The target is the exodeoxyribonuclease 7 small subunit from Cytophagales.

Target sequence: MENKALSYEQAIARIEEIVSLLETGEKGMDELSDLVKEASQLVKSCKAKLRMTEEEIAKALDEAEKLD

Starting antibody Fv, numbered sequentially along each chain (H: heavy, L: light): VH: QVQLVESGGGVVRPGRSLRLSCAASGFTFSTYGMNWVRQAPGKGLEWVAYIRARSGDKYYRDSVKGRFTISRDDSKNTLYLQMNSLRTEDTAVYYCARDRSQSDSSSTGVGAMGVWGLGTTVTVSS VL: DIVMTQSPLSLSVTPGEPASISCRSSQSLQSDIGLNLLDWYLQKPGHSPQLLIYLGSLQLSGVPDRFSGSGSGTEYTLKISRVEAEDVGVYYCMQDFVNTDTFGQGTKLEIK

All structures and changes in binding described here are predictions, not measurements.

## Mutant 1: L:F97Y

What does L:F97Y do to a phenylalanine that rests on target Asn3 and Ala5 and shares a backbone hydrogen bond with Lys4?

Predicted binding is essentially unchanged, so the starting design remains the reference, the best design so far. Tyrosine makes the same contacts, and its hydroxyl appears to add little.

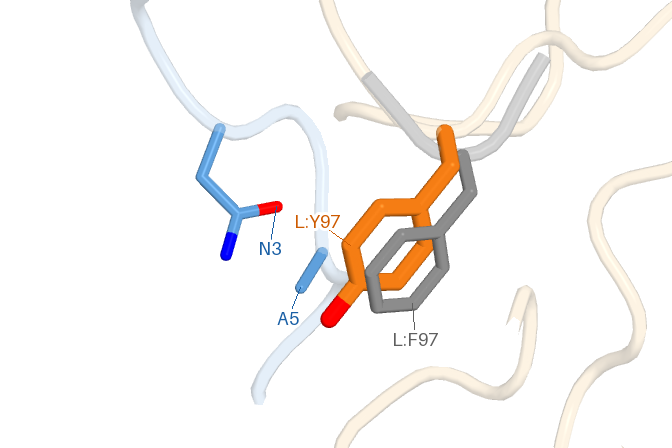
L:F97Y, with the old side chain gray, the new one orange, and target Asn3 and Ala5 blue. Throughout, dashed lines are the polar contacts of just the one model drawn; the description keeps to bonds found in a majority of the models.

## Mutant 2: L:I33Q

L:Ile33 in CDR-L1 nestles against target Tyr8, Ser45 and Lys49. How does the polar swap L:I33Q fare?

It is a far poorer predicted binder and is dropped. No reliable bound structure emerges, so new contacts are unknown. The site probably needs a hydrophobic side chain.

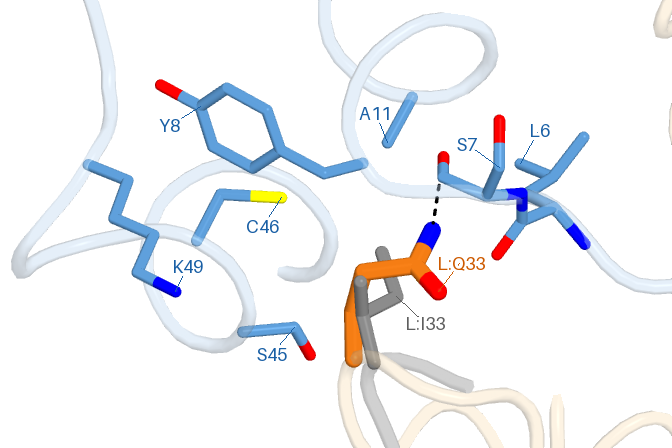
L:I33Q among target Tyr8, Ser45 and Lys49.

## Mutant 3: L:S31G

What happens when L:S31G removes a small side chain that lies against target Ala5?

The mutant is a better predicted binder and becomes the reference. Glycine only grazes Ala5, so contacts do not explain the gain. It may relieve crowding or let the loop bend more comfortably.

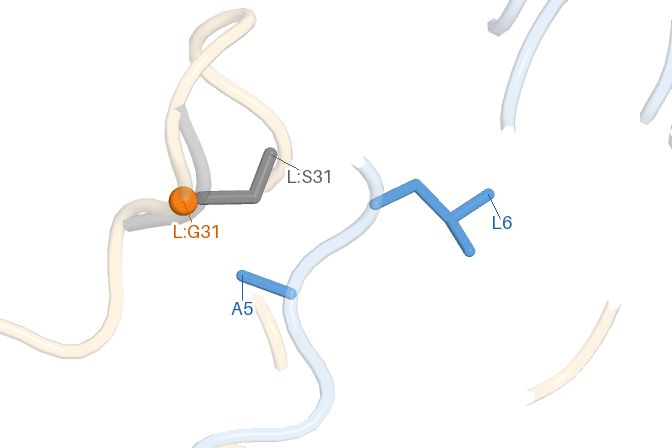
L:S31G beside target Ala5 and Leu6.

## Mutant 4: L:G31V

L:Gly31 hardly reaches target Ala5. What if L:G31V puts a branched side chain there?

This gives a poorer predicted binder, and glycine stays. Valine meets target Leu6, but L:Leu37 and L:Phe97 lose Ala5, and L:Leu35 shifts from target Leu42 to Gln41. Bulk here seems to displace the neighbours.

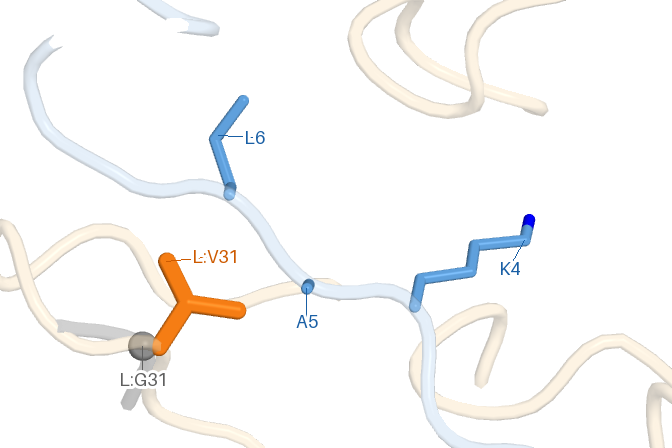
L:G31V near target Lys4, Ala5 and Leu6.

## Mutant 5: L:L58Y

L:Leu58 leans on Lys37 and Gln41 of a target helix. How does an aromatic ring, L:L58Y, compare?

It makes a poorer predicted binder, so leucine is kept. Tyrosine retains only Gln41, while L:Tyr54 and L:Gln59 lose hydrogen bonds to target Asp34 and Lys37. The ring may push CDR-L2 off the helix, outweighing new heavy-chain contacts.

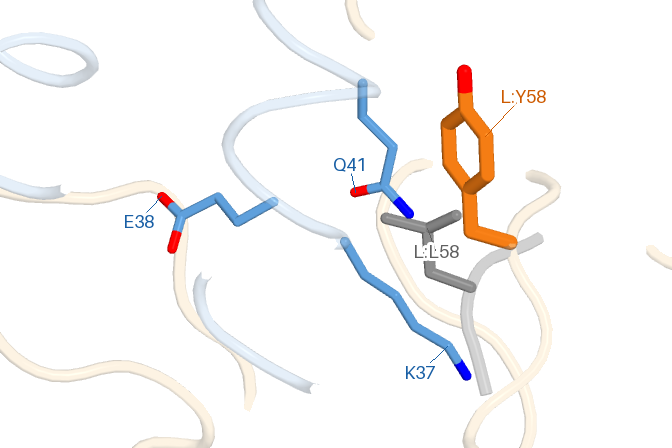
L:L58Y facing target Lys37, Glu38 and Gln41.

## Mutant 6: L:I33S

What follows when L:I33S shrinks the side chain touching target Tyr8, Ser45 and Lys49?

A much poorer predicted binder results, and the reference stands. As with glutamine, the complex cannot be modelled with confidence. Polar residues of different sizes both fare badly, which points to lost hydrophobic packing.

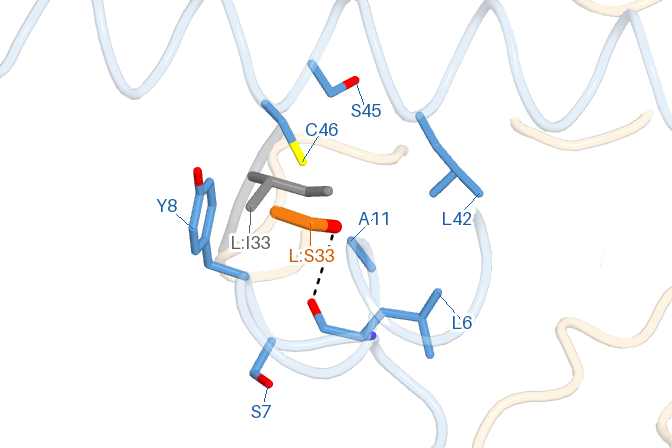
L:I33S among target Tyr8, Leu42 and Ser45.

## Mutant 7: L:L37Y

L:Leu37 sits against target Ala5. What comes of the larger side chain in L:L37Y?

The result is a better predicted binder, and the swap joins L:S31G in the reference. Tyrosine keeps Ala5 and hydrogen-bonds to the backbone of target Leu6. Elsewhere, L:Leu35 gains target Gln41 and L:Leu58 loses target Lys37. The new bond probably helps pin the target's N-terminal loop, whose backbone groups are not tied up in a helix.

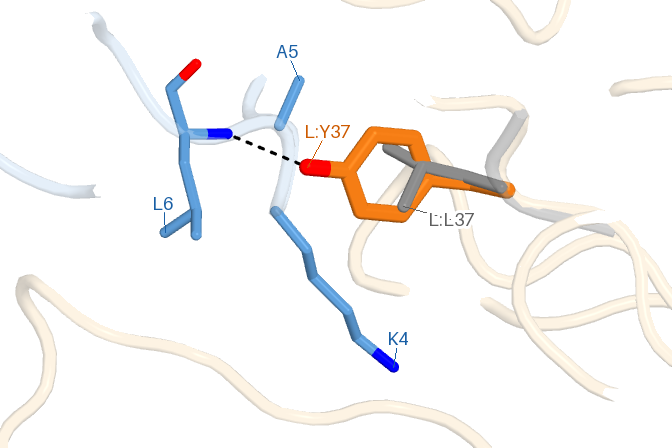
L:L37Y alongside target Lys4, Ala5 and Leu6.

## Mutant 8: L:S61R

L:Ser61 hydrogen-bonds to target Asp30, Ser33 and Asp34. How does this acidic patch receive L:S61R?

The mutant is a poorer predicted binder and is set aside. Arginine forms a salt bridge with Asp30 and keeps the backbone bond to Asp34, but serine's side-chain hydrogen bonds disappear. Positive charge may be unwelcome here, perhaps because target Lys37 is nearby.

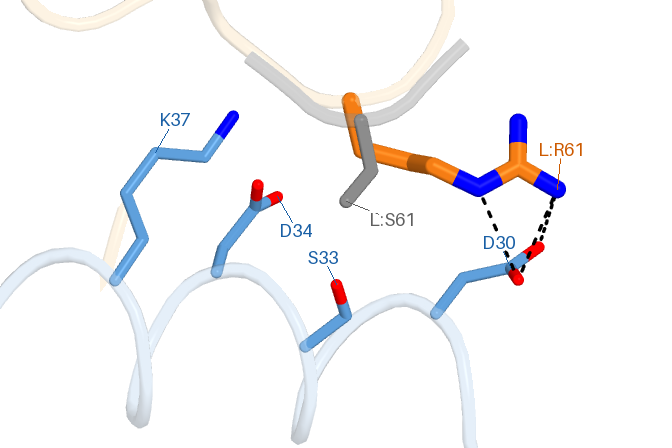
L:S61R with target Asp30, Ser33, Asp34 and Lys37.

## Mutant 9: L:D101N

L:Asp101 forms a salt bridge with target Lys4. Does neutralizing it with L:D101N matter?

Predicted binding holds about level, leaving the reference as it is. Asparagine hydrogen-bonds to Lys4, which apparently serves about as well as the charge pair.

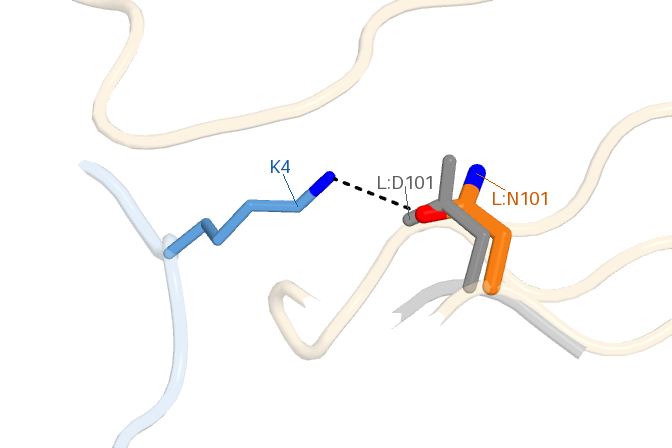
L:D101N opposite target Lys4.

## Mutant 10: H:Y59K

H:Tyr59 hydrogen-bonds to target Glu2. What if H:Y59K offers that glutamate a positive charge?

The swap yields a poorer predicted binder and is discarded. Lysine finds no lasting target contact, and H:Gln102 loses target Arg14 and Leu21 as CDR-H3 contacts rearrange. The rigid ring likely positions a bonding group better than flexible lysine does.

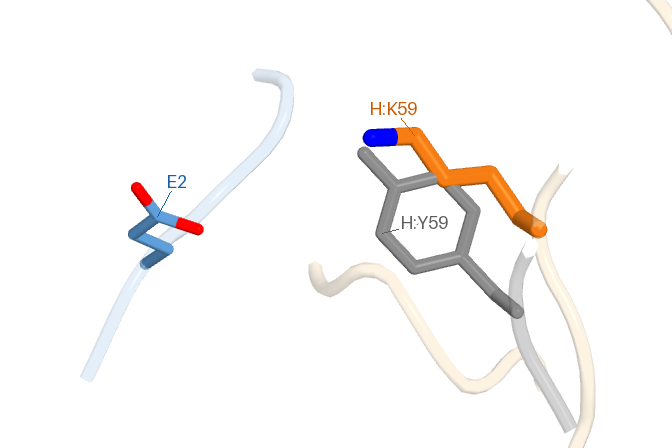
H:Y59K near target Glu2.

## Mutant 11: L:I33L

How does L:I33L, an exchange of isomers, affect the residue lodged against target Tyr8, Ser45 and Lys49?

This is a comparable predicted binder, and isoleucine stays. Leucine keeps Tyr8 and Lys49, trading Ser45 for target Leu6 and Ser7. Set beside glutamine and serine, it suggests that hydrophobic character matters more than exact shape.

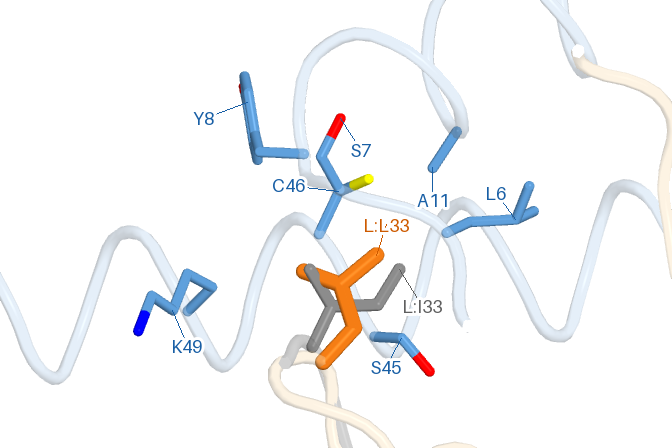
L:I33L among target Leu6, Ser7, Tyr8 and Lys49.

## Mutant 12: L:V98R

L:Val98 touches target Met1. What does the long, charged side chain of L:V98R change?

Predicted binding scarcely moves, so the reference holds. Arginine merely brushes target Glu2, Asn3 and Lys4, while L:Asn99 shifts its packing from Lys4 to Asn3. This position is probably peripheral.

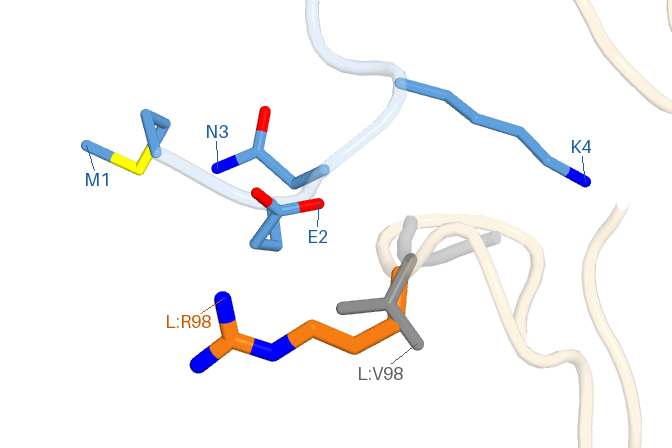
L:V98R beside target Met1 through Lys4.

## Mutant 13: L:S61M

What happens to the serine bonded to target Asp30, Ser33 and Asp34 under the nonpolar swap L:S61M?

The mutant is a similar predicted binder and is not adopted. Methionine lies against Asp30 and Ser33 and preserves the backbone bond to Asp34. Packing may offset the lost hydroxyl, and length alone seems not to explain arginine's result.

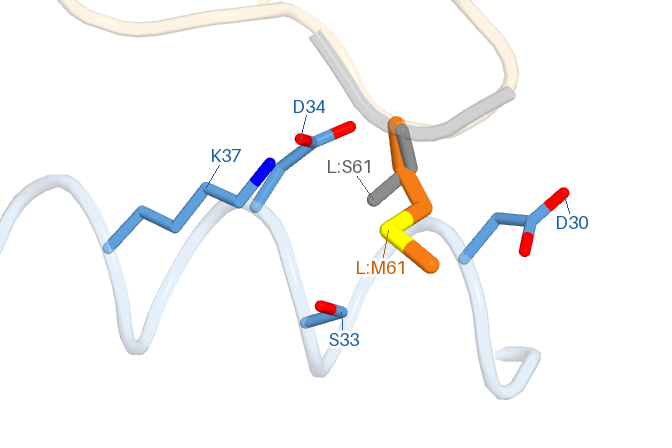
L:S61M with target Asp30, Ser33 and Asp34.

## Mutant 14: H:D104L

H:Asp104 in CDR-H3 lies close to target Glu17, which is also negative. What is the effect of H:D104L?

It produces a better predicted binder, which becomes the reference. Leucine settles against target Glu17 and Leu21, and its backbone hydrogen-bonds to Glu17. Relief of repulsion and added hydrophobic contact may both contribute; this swap cannot separate them.

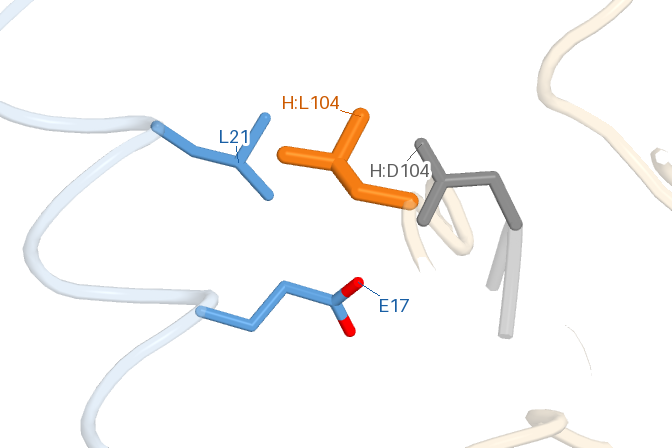
H:D104L facing target Glu17 and Leu21.

## Mutant 15: L:S61K

L:Ser61 now hydrogen-bonds to target Asp30 and, through its backbone, to Asp34. Where does L:S61K rank?

Lysine makes a poorer predicted binder, so serine remains. It still touches Asp30 and keeps the backbone bond, but loses the Asp30 hydrogen bond without forming a salt bridge. Since methionine is tolerated, the charge shared with arginine is the likelier problem.

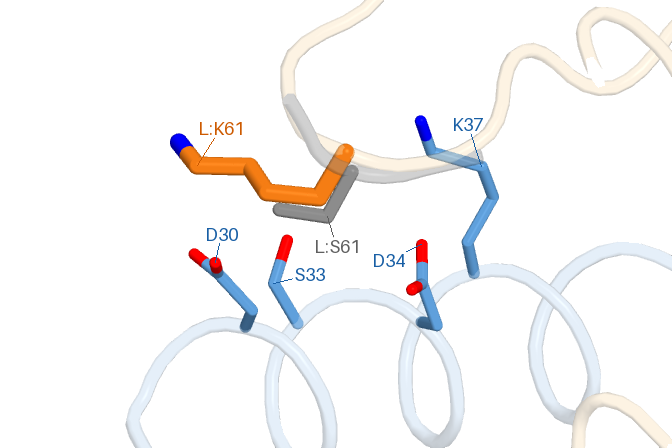
L:S61K with target Asp30, Asp34 and Lys37.

## Mutant 16: L:Y37F

L:Tyr37 contacts target Lys4 and Ala5 and bonds to the Leu6 backbone. What happens when L:Y37F removes its hydroxyl?

The mutant is a poorer predicted binder, and tyrosine is retained. Phenylalanine holds only Ala5. Leucine also lacks the hydroxyl and ranks below tyrosine, supporting a role for the hydrogen bond.

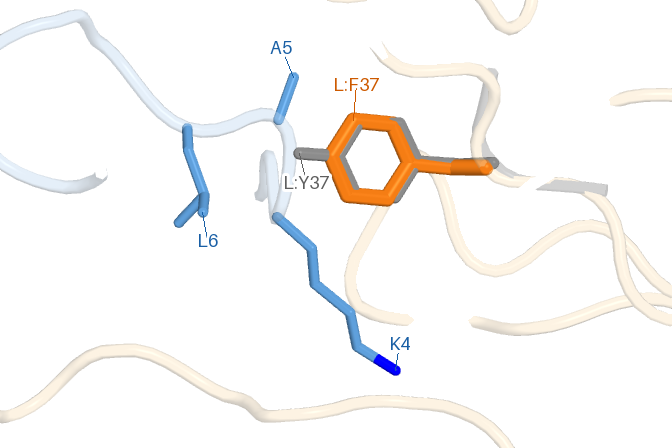
L:Y37F alongside target Lys4, Ala5 and Leu6.

## Mutant 17: H:T108R

H:Thr108 only skims target Leu6 and Gln10. What does the longer reach of H:T108R bring?

Predicted binding is much the same, and the reference is unchanged. Arginine bonds to the backbone of target Asn3 and rests on Lys4, but L:Tyr37 loses its Lys4 contact. Gain and loss may cancel.

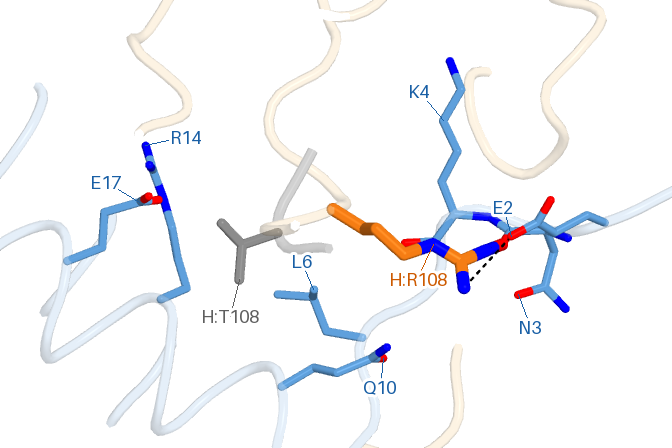
H:T108R near target Asn3, Lys4, Leu6 and Gln10.

## The final design and the target's preferences

The best design carries L:S31G, L:L37Y and H:D104L. It is a far better predicted binder than the start, and its interface is modelled with moderate confidence.

Final sequence: VH: QVQLVESGGGVVRPGRSLRLSCAASGFTFSTYGMNWVRQAPGKGLEWVAYIRARSGDKYYRDSVKGRFTISRDDSKNTLYLQMNSLRTEDTAVYYCARDRSQSLSSSTGVGAMGVWGLGTTVTVSS VL: DIVMTQSPLSLSVTPGEPASISCRSSQSLQGDIGLNYLDWYLQKPGHSPQLLIYLGSLQLSGVPDRFSGSGSGTEYTLKISRVEAEDVGVYYCMQDFVNTDTFGQGTKLEIK

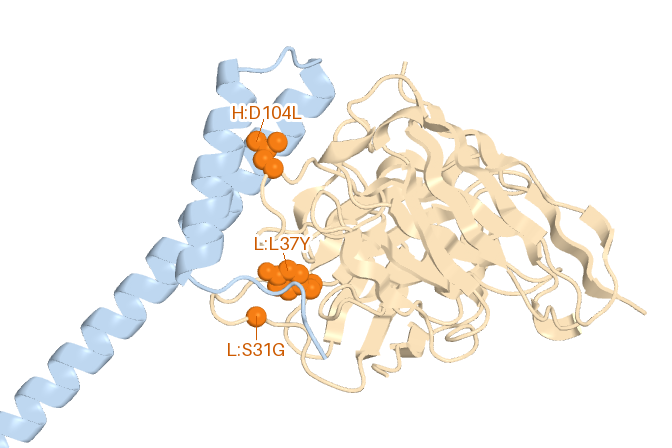
The final complex, with the target pale blue, the binder pale orange and side chains that differ from the start as orange spheres.

The predictions most clearly favor a hydrophobic side chain, isoleucine or leucine, at L:33, against target Tyr8 and Lys49. Along the target's N-terminal loop they favor glycine at L:31, a tyrosine at L:37 that bonds to the Leu6 backbone, and a tyrosine at H:59 that reaches Glu2. Against the helices they favor leucine at H:104, beside target Glu17 and Leu21, leucine at L:58, beside target Gln41, and an uncharged residue at L:61.

L:97, L:98, L:101 and H:108 each tolerate the one swap tried. The salt bridge from H:Arg100 to target Glu38 and the bonds from L:Asn99 to the target Glu2 backbone also belong to the modelled interface, but no swap tests them.

The predictions argue against polar residues at L:33, added bulk at L:31 or L:58, an acid at H:104, and positive charge at L:61 or H:59, even though acidic target residues lie near both.